Biochemist: The site on this exonuclease domain-containing protein from Alicyclobacillaceae mixes aromatic and aliphatic side chains with charged groups and exposed backbone. How can a minibinder cover the greasy parts while satisfying the polar ones?

The target is: MRQELADNPADENWAERIWDTRLEDADYFVVDIETSGFSAMNDKVLSLAAGCARGSDLPCVIDQYDIVRHERVDEIPELIWQLTGLSREDIEGGKEWRDVLFRALSLSANRVWIAHHARHEVSFLQRHTRLLWKTQIHPIVVDTAVVAQSLLRLGKVPTLDFVCEWLGIPITNRHCADEDVLMTAAVWKREIELCQSIGLETVGNVIEWSISHAGA

The 71-residue starting binder is: NYNDKFWLRPVSVQIIKDSSGEDLVLYSMETSFGGILNQVYTLEDFLEEWGVTKEQLESDYLIEILDKKIQ

Here is the predicted structure of the unmutated complex.
Amino acid sequence: MRQELADNPADENWAERIWDTRLEDADYFVVDIETSGFSAMNDKVLSLAAGCARGSDLPCVIDQYDIVRHERVDEIPELIWQLTGLSREDIEGGKEWRDVLFRALSLSANRVWIAHHARHEVSFLQRHTRLLWKTQIHPIVVDTAVVAQSLLRLGKVPTLDFVCEWLGIPITNRHCADEDVLMTAAVWKREIELCQSIGLETVGNVIEWSISHAGA
Amino acid sequence: NYNDKFWLRPVSVQIIKDSSGEDLVLYSMETSFGGILNQVYTLEDFLEEWGVTKEQLESDYLIEILDKKIQ
């Protein structure tokens, strides 16, 4: 489906149209953040990457990769520097978080959010949108970890590494936001094919099915 | 600086039944940067988050009500 009509703000049924859109025709916003910890309240976003693609064009290219500037880097645990490969110099030269988040939200417009362990991304972006602009977001999200959990009938959500190995997707530079976006997009492409093979055809079908079958 | 002019405007609300028969609220908001942020809530979460009643949810004035709650 061409993008032009989906961008018209006068269309009154936007969310239902997205929910009922076929997986190959939907537009996706694949996002990953690297943070100093797991608390959206207490921890910092260090980097954000995103890639946008229509389902038929997945995986994606990187449309955004930003390192976020912070003044108090001494509070970041040493393990985080080791995992992400970021340096203090990278953070010093980073962009203002307000600008990074605004750009990410603008890219996400009209798109279904895709992330692996998506609660992490949503909780950070949701909290900071509330802090910066006094508004709440509840995006339409597919969590690739929950989809994998349901397809494989796992007791808990799997890591991105595990899902990549299961699907034969090369693992590169884990915990670099841009590389994790590329891997997540490749996972989602393969998961779309698997969902279609069991009769799940729309965004809403996958979201509802994956949630109801998680941990089964 | 563009980035200081973020705003949202309610456009539509639709209620659907999920596969288990529970109500989901699909809520679309127009953004200052062009395009729509499409959102999904359980019915309970929507009513709580936006401070609306079930009667208001069924009203022809729902969008007006939600617009007044923005800021």

Structural biologist: We can compare mutants of the binder, each against the working design, meaning the best so far. Every structure and binding outcome here is computed, and none is measured.

Biochemist: What happens with N3I/D4W/F33H?

Structural biologist: It scores far below the start. Among these loop residues, Asn3 originally hydrogen-bonds to target Asp99, Asp4 grazes target Arg98, and Phe33 lies against target Phe102, Leu105, Ser106 and Ala109. Isoleucine cannot make that side-chain bond, and histidine may be too polar for the patch, but the mutant cannot be placed reliably and no single mutation can be blamed.

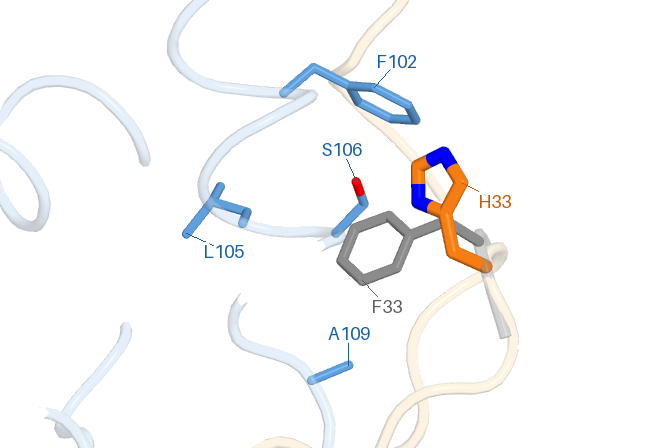
F33H is overlaid on the earlier pose, old side chain gray and new orange, with target Phe102, Leu105, Ser106 and Ala109 blue. Only one of the repeated predictions is pictured each time, with dashes for its possible hydrogen bonds; the discussion ignores those that don't recur across predictions.

Biochemist: And D4K alone?

Structural biologist: It is predicted to diminish binding sharply, leaving no dependable pose. Lysine may repel target Arg98; since tryptophan also removes the acid, the negative charge could matter despite its marginal contact.

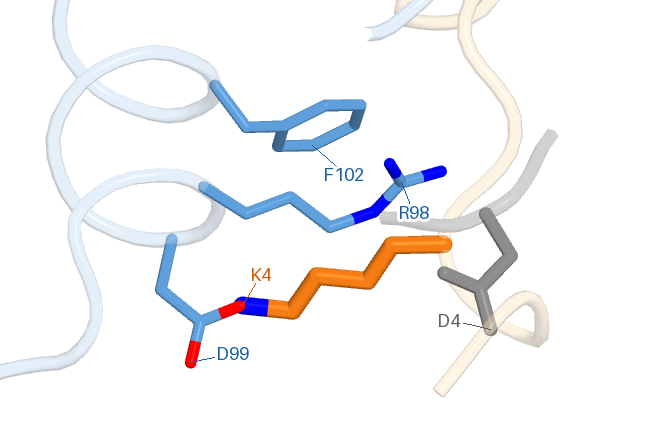
D4K is shown beside target Arg98, Asp99 and Phe102.

Biochemist: How about S19Y/E30V?

Structural biologist: By the model, it is much less likely to bind. The backbone of loop residue Ser19 hydrogen-bonds to target Glu208, while Glu30, in the binder's second strand, has no lasting partner on the target. Tyrosine might crowd the loop, but the new contacts are unresolved.

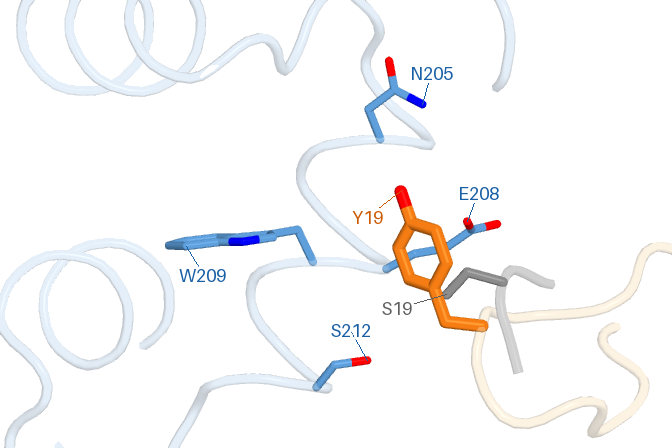
S19Y appears with target Asn205, Glu208, Trp209 and Ser212.

Biochemist: What does M29A do?

Structural biologist: It is predicted to be tolerated, scoring about level, and is not kept. Neither side chain at this second-strand position steadily touches the target. Contacts added elsewhere, including binder Phe6 with target Thr129, bring no evident advantage.

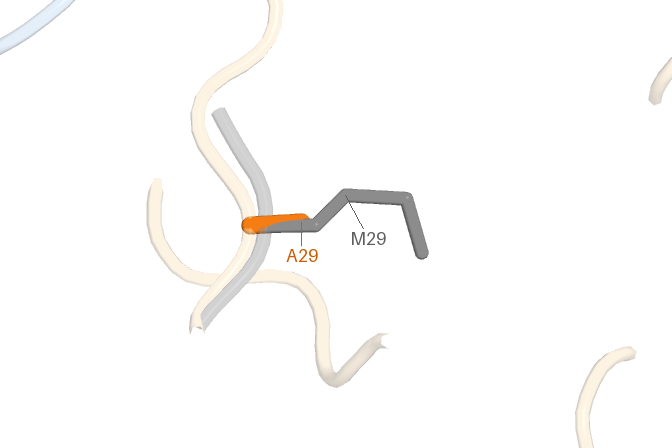
M29A is shown with no target residue near enough to draw.

Biochemist: And E49R, in the helix?

Structural biologist: The modelled interface deteriorates severely. Binder Glu49 rests against target Gln136, whereas the arginine mutant has no trustworthy placement. Charge or length could be responsible; that contact alone doesn't explain it.

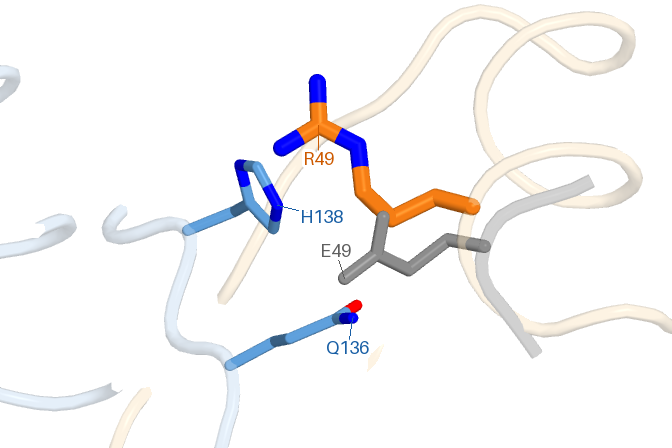
E49R is drawn near target Gln136 and His138.

Biochemist: What about F6W/N38R?

Structural biologist: The pair is predicted to be very damaging. The binder's loop residue Phe6 meets target Phe102, Leu105 and Trp133. Its third-strand Asn38 fits against target Trp14, Ala15 and Ile18, hydrogen-bonding to the Ala15 backbone. Either larger replacement might not fit, though there is no reliable pose to check.

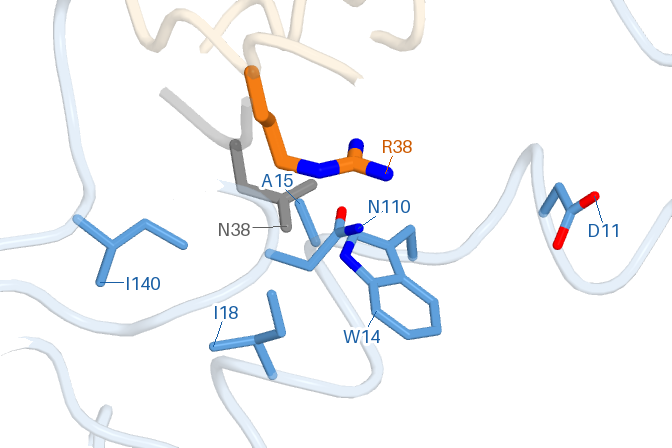
N38R is shown among target residues including Trp14, Ala15, Ile18 and Ile140.

Biochemist: How does S12D fare?

Structural biologist: It scores far above the start and becomes the working design. In the first strand, serine only brushes target Asn13 and Trp14, whereas aspartate settles against Trp14. Binder Asn38 gains a hydrogen bond to the target's Asn13 backbone, and binder Glu49 a salt bridge to target Arg130. Better seating may outweigh the like charge of nearby target Glu16.

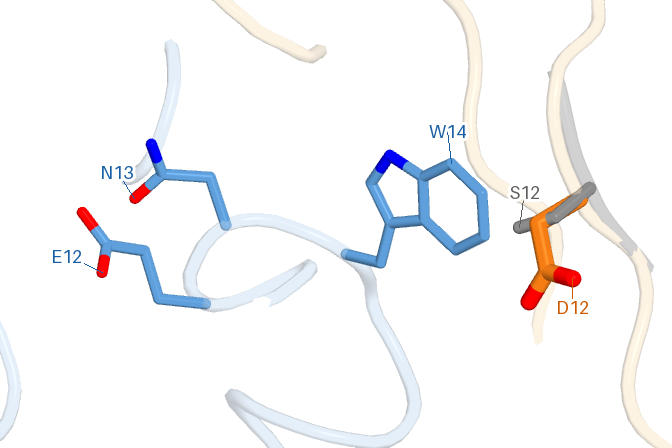
S12D appears beside target Glu12, Asn13 and Trp14.

Biochemist: On that background, F6Y/Q39M?

Structural biologist: This is predicted to diminish binding greatly, and its placement is uncertain. Tyrosine adds a hydroxyl where binder Phe6 meets a largely nonpolar patch. Third-strand Gln39 contacts target Ile137 and hydrogen-bonds to the target's His138 backbone, a bond methionine's side chain cannot donate. Either change could be costly.

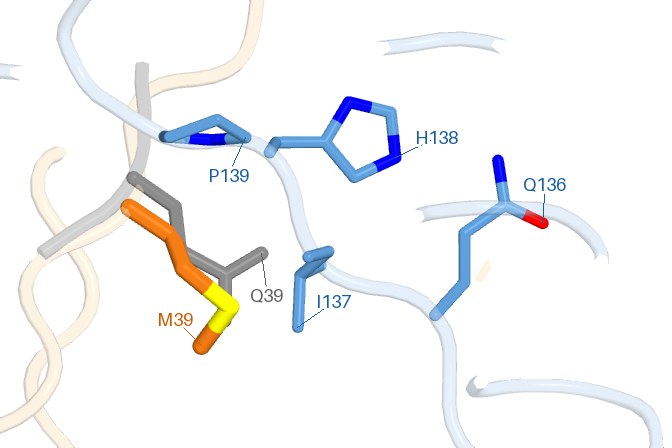
Q39M is drawn with target Gln136, Ile137, His138 and Pro139.

Biochemist: And S28M/F33L?

Structural biologist: It scores far below the working design, with no credible pose. Second-strand Ser28 touches target Trp14 and hydrogen-bonds to the target's Ala15 backbone. Methionine trades that hydroxyl for bulk, while leucine may cover the patch around target Phe102 less fully than a ring does.

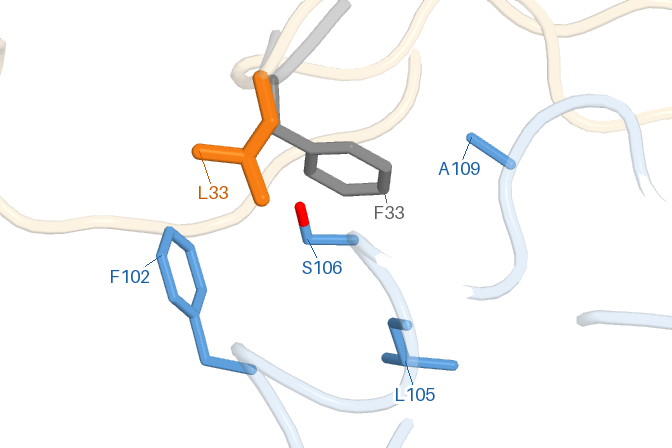
F33L is shown against target Phe102, Leu105, Ser106 and Ala109.

Biochemist: What comes of S19N/L26G/Y27R?

Structural biologist: Binding becomes far less likely, by the model. In the binder, Ser19 bonds to target Glu208, Leu26 covers target Ala15, Glu16 and Trp19, and Tyr27 just reaches Ala15. Glycine removes that cover and may loosen the second strand, but the mutant's pose is undetermined and the effects are inseparable.

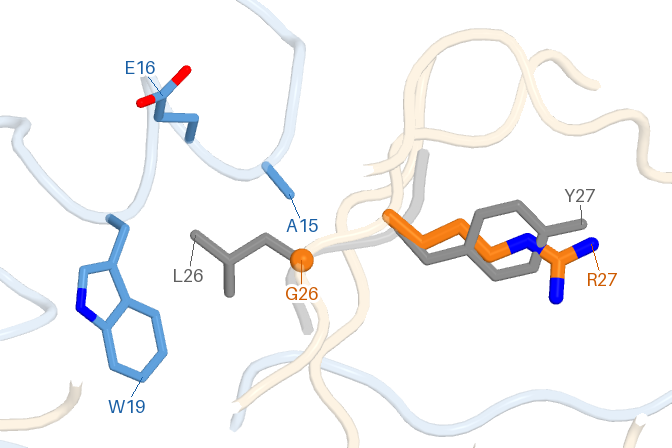
L26G and Y27R are overlaid on the earlier pose beside target Ala15, Glu16 and Trp19.

Biochemist: What about K5E/I16R?

Structural biologist: It is predicted to boost binding, and both mutations carry forward. First-strand Ile16 leans on target Trp19; arginine instead forms salt bridges with target Glu16 and Asp20. Binder loop position 5 goes from no steady contact to grazing target Phe102, and binder Ser19 adds a hydrogen bond to target Glu208. Charge pairing plausibly helps, although neither mutation is tested alone.

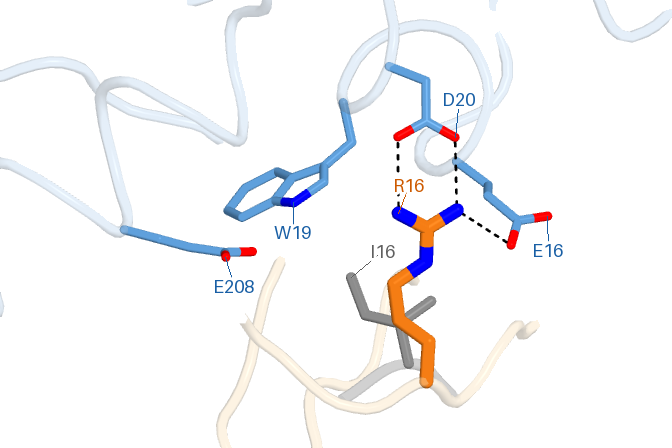
I16R appears with target Glu16, Trp19, Asp20 and Glu208.

Biochemist: And D12K/R16E?

Structural biologist: The modelled interface deteriorates. Binder Lys12 keeps the contact with target Trp14 and gains a salt bridge to target Glu16. However, glutamate at binder position 16 loses arginine's bridges and sits near target Asp20, a like charge. The new pairing apparently cannot compensate.

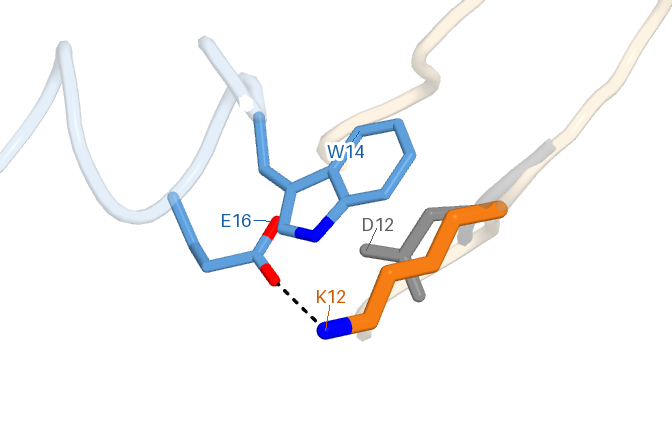
D12K is drawn beside target Trp14 and Glu16.

Biochemist: How does V13A/M29A/D45Q compare?

Structural biologist: The modelled interface improves, making this the working design. None of the replaced residues steadily contacts the target, nor do the alanines, but the helix's new Gln45 hydrogen-bonds to target His138. Binder Arg16 now reaches target Trp19, binder Leu37 meets target Ile137, and binder Asn38 pairs backbones with target Ile140. M29A alone is neutral on the starting design, so the other mutations may matter more.

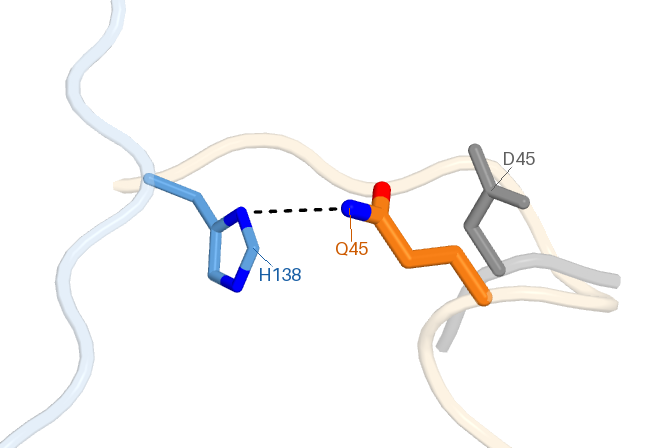
D45Q is shown next to target His138.

Biochemist: What does L26I/N38I do?

Structural biologist: It is predicted to be highly damaging. Binder Ile26 retains target Ala15 and Trp19 but loses Glu16. Binder Ile38 keeps the backbone pairing with target Ile140, yet forfeits asparagine's hydrogen bonds to the target backbone at Asn13 and Ala15. Binder Val11 and Asp12 also leave target Trp14. Nonpolar bulk seems a poor substitute for the amide, though L26I may contribute.

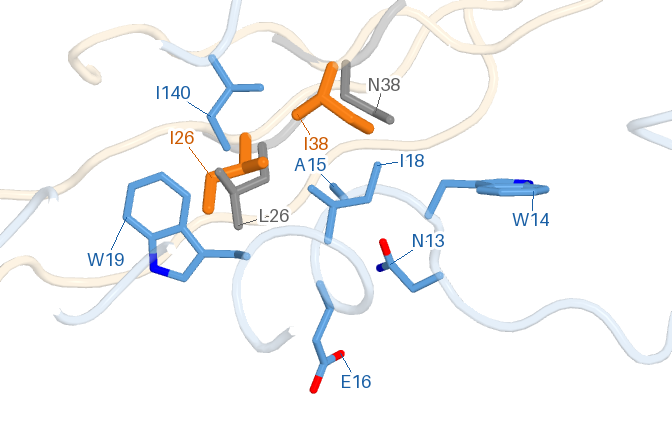
N38I and L26I appear with target residues including Asn13, Trp14, Ala15, Trp19 and Ile140.

Biochemist: And E5N/F6L/L8V?

Structural biologist: That scores below the working design, where Glu5 now has a salt bridge to target Arg98. Asparagine loses it. Leucine at binder position 6 keeps target Phe102 and Trp133 but gives up Leu105, Thr129 and Thr135, and first-strand Val8 scarcely reaches target Thr135, which Leu8 contacts. The shorter side chains probably cover too little.

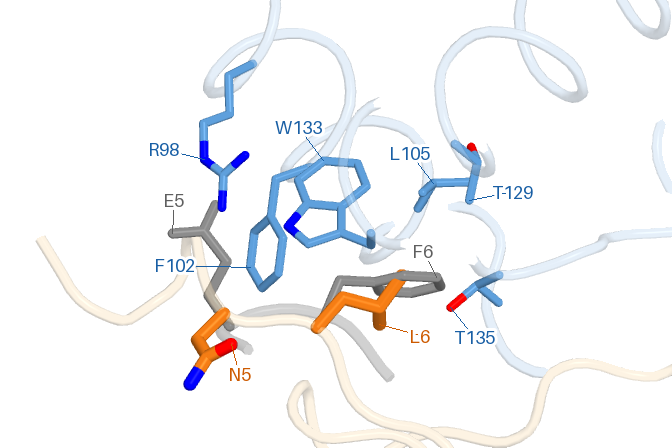
F6L and E5N are drawn with target Arg98, Phe102, Leu105, Thr129, Trp133 and Thr135.

Biochemist: Which design ranks highest overall?

Structural biologist: The one carrying K5E/S12D/V13A/I16R/M29A/D45Q. It scores far above the start, and its interface is predicted with confidence.

Its sequence is: NYNDEFWLRPVDAQIRKDSSGEDLVLYSAETSFGGILNQVYTLEQFLEEWGVTKEQLESDYLIEILDKKIQ

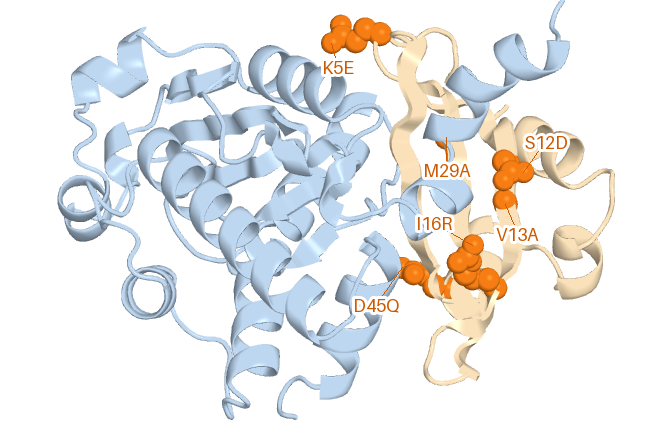
The final complex has the target pale blue, the binder pale orange and side chains that differ from the start as orange spheres.

Biochemist: So what does this target want from a binder?

Structural biologist: The predictions favor phenylalanines at binder positions 6 and 33 against target Phe102 and Leu105, with leucines at 8 and 26 on target Thr135 and Trp19, respectively. They also favor a third strand that pairs with the target backbone, supported by the binder's Ser28, Asn38 and Gln39, whose polar side chains satisfy target backbone groups. Most of these preferences rest on combined mutations.

Around that core, the model prefers binder Asp12 against target Trp14, the clearest single gain. The best design also places its Arg16 by target Glu16 and Asp20, its Glu5 by target Arg98, and its Gln45 by target His138. The predictions argue against reversing the charges of binder Asp4 or Glu49 and, more tentatively, against an acid at binder position 16, shrinking the nonpolar contacts, or replacing hydrogen-bonding side chains with greasy ones.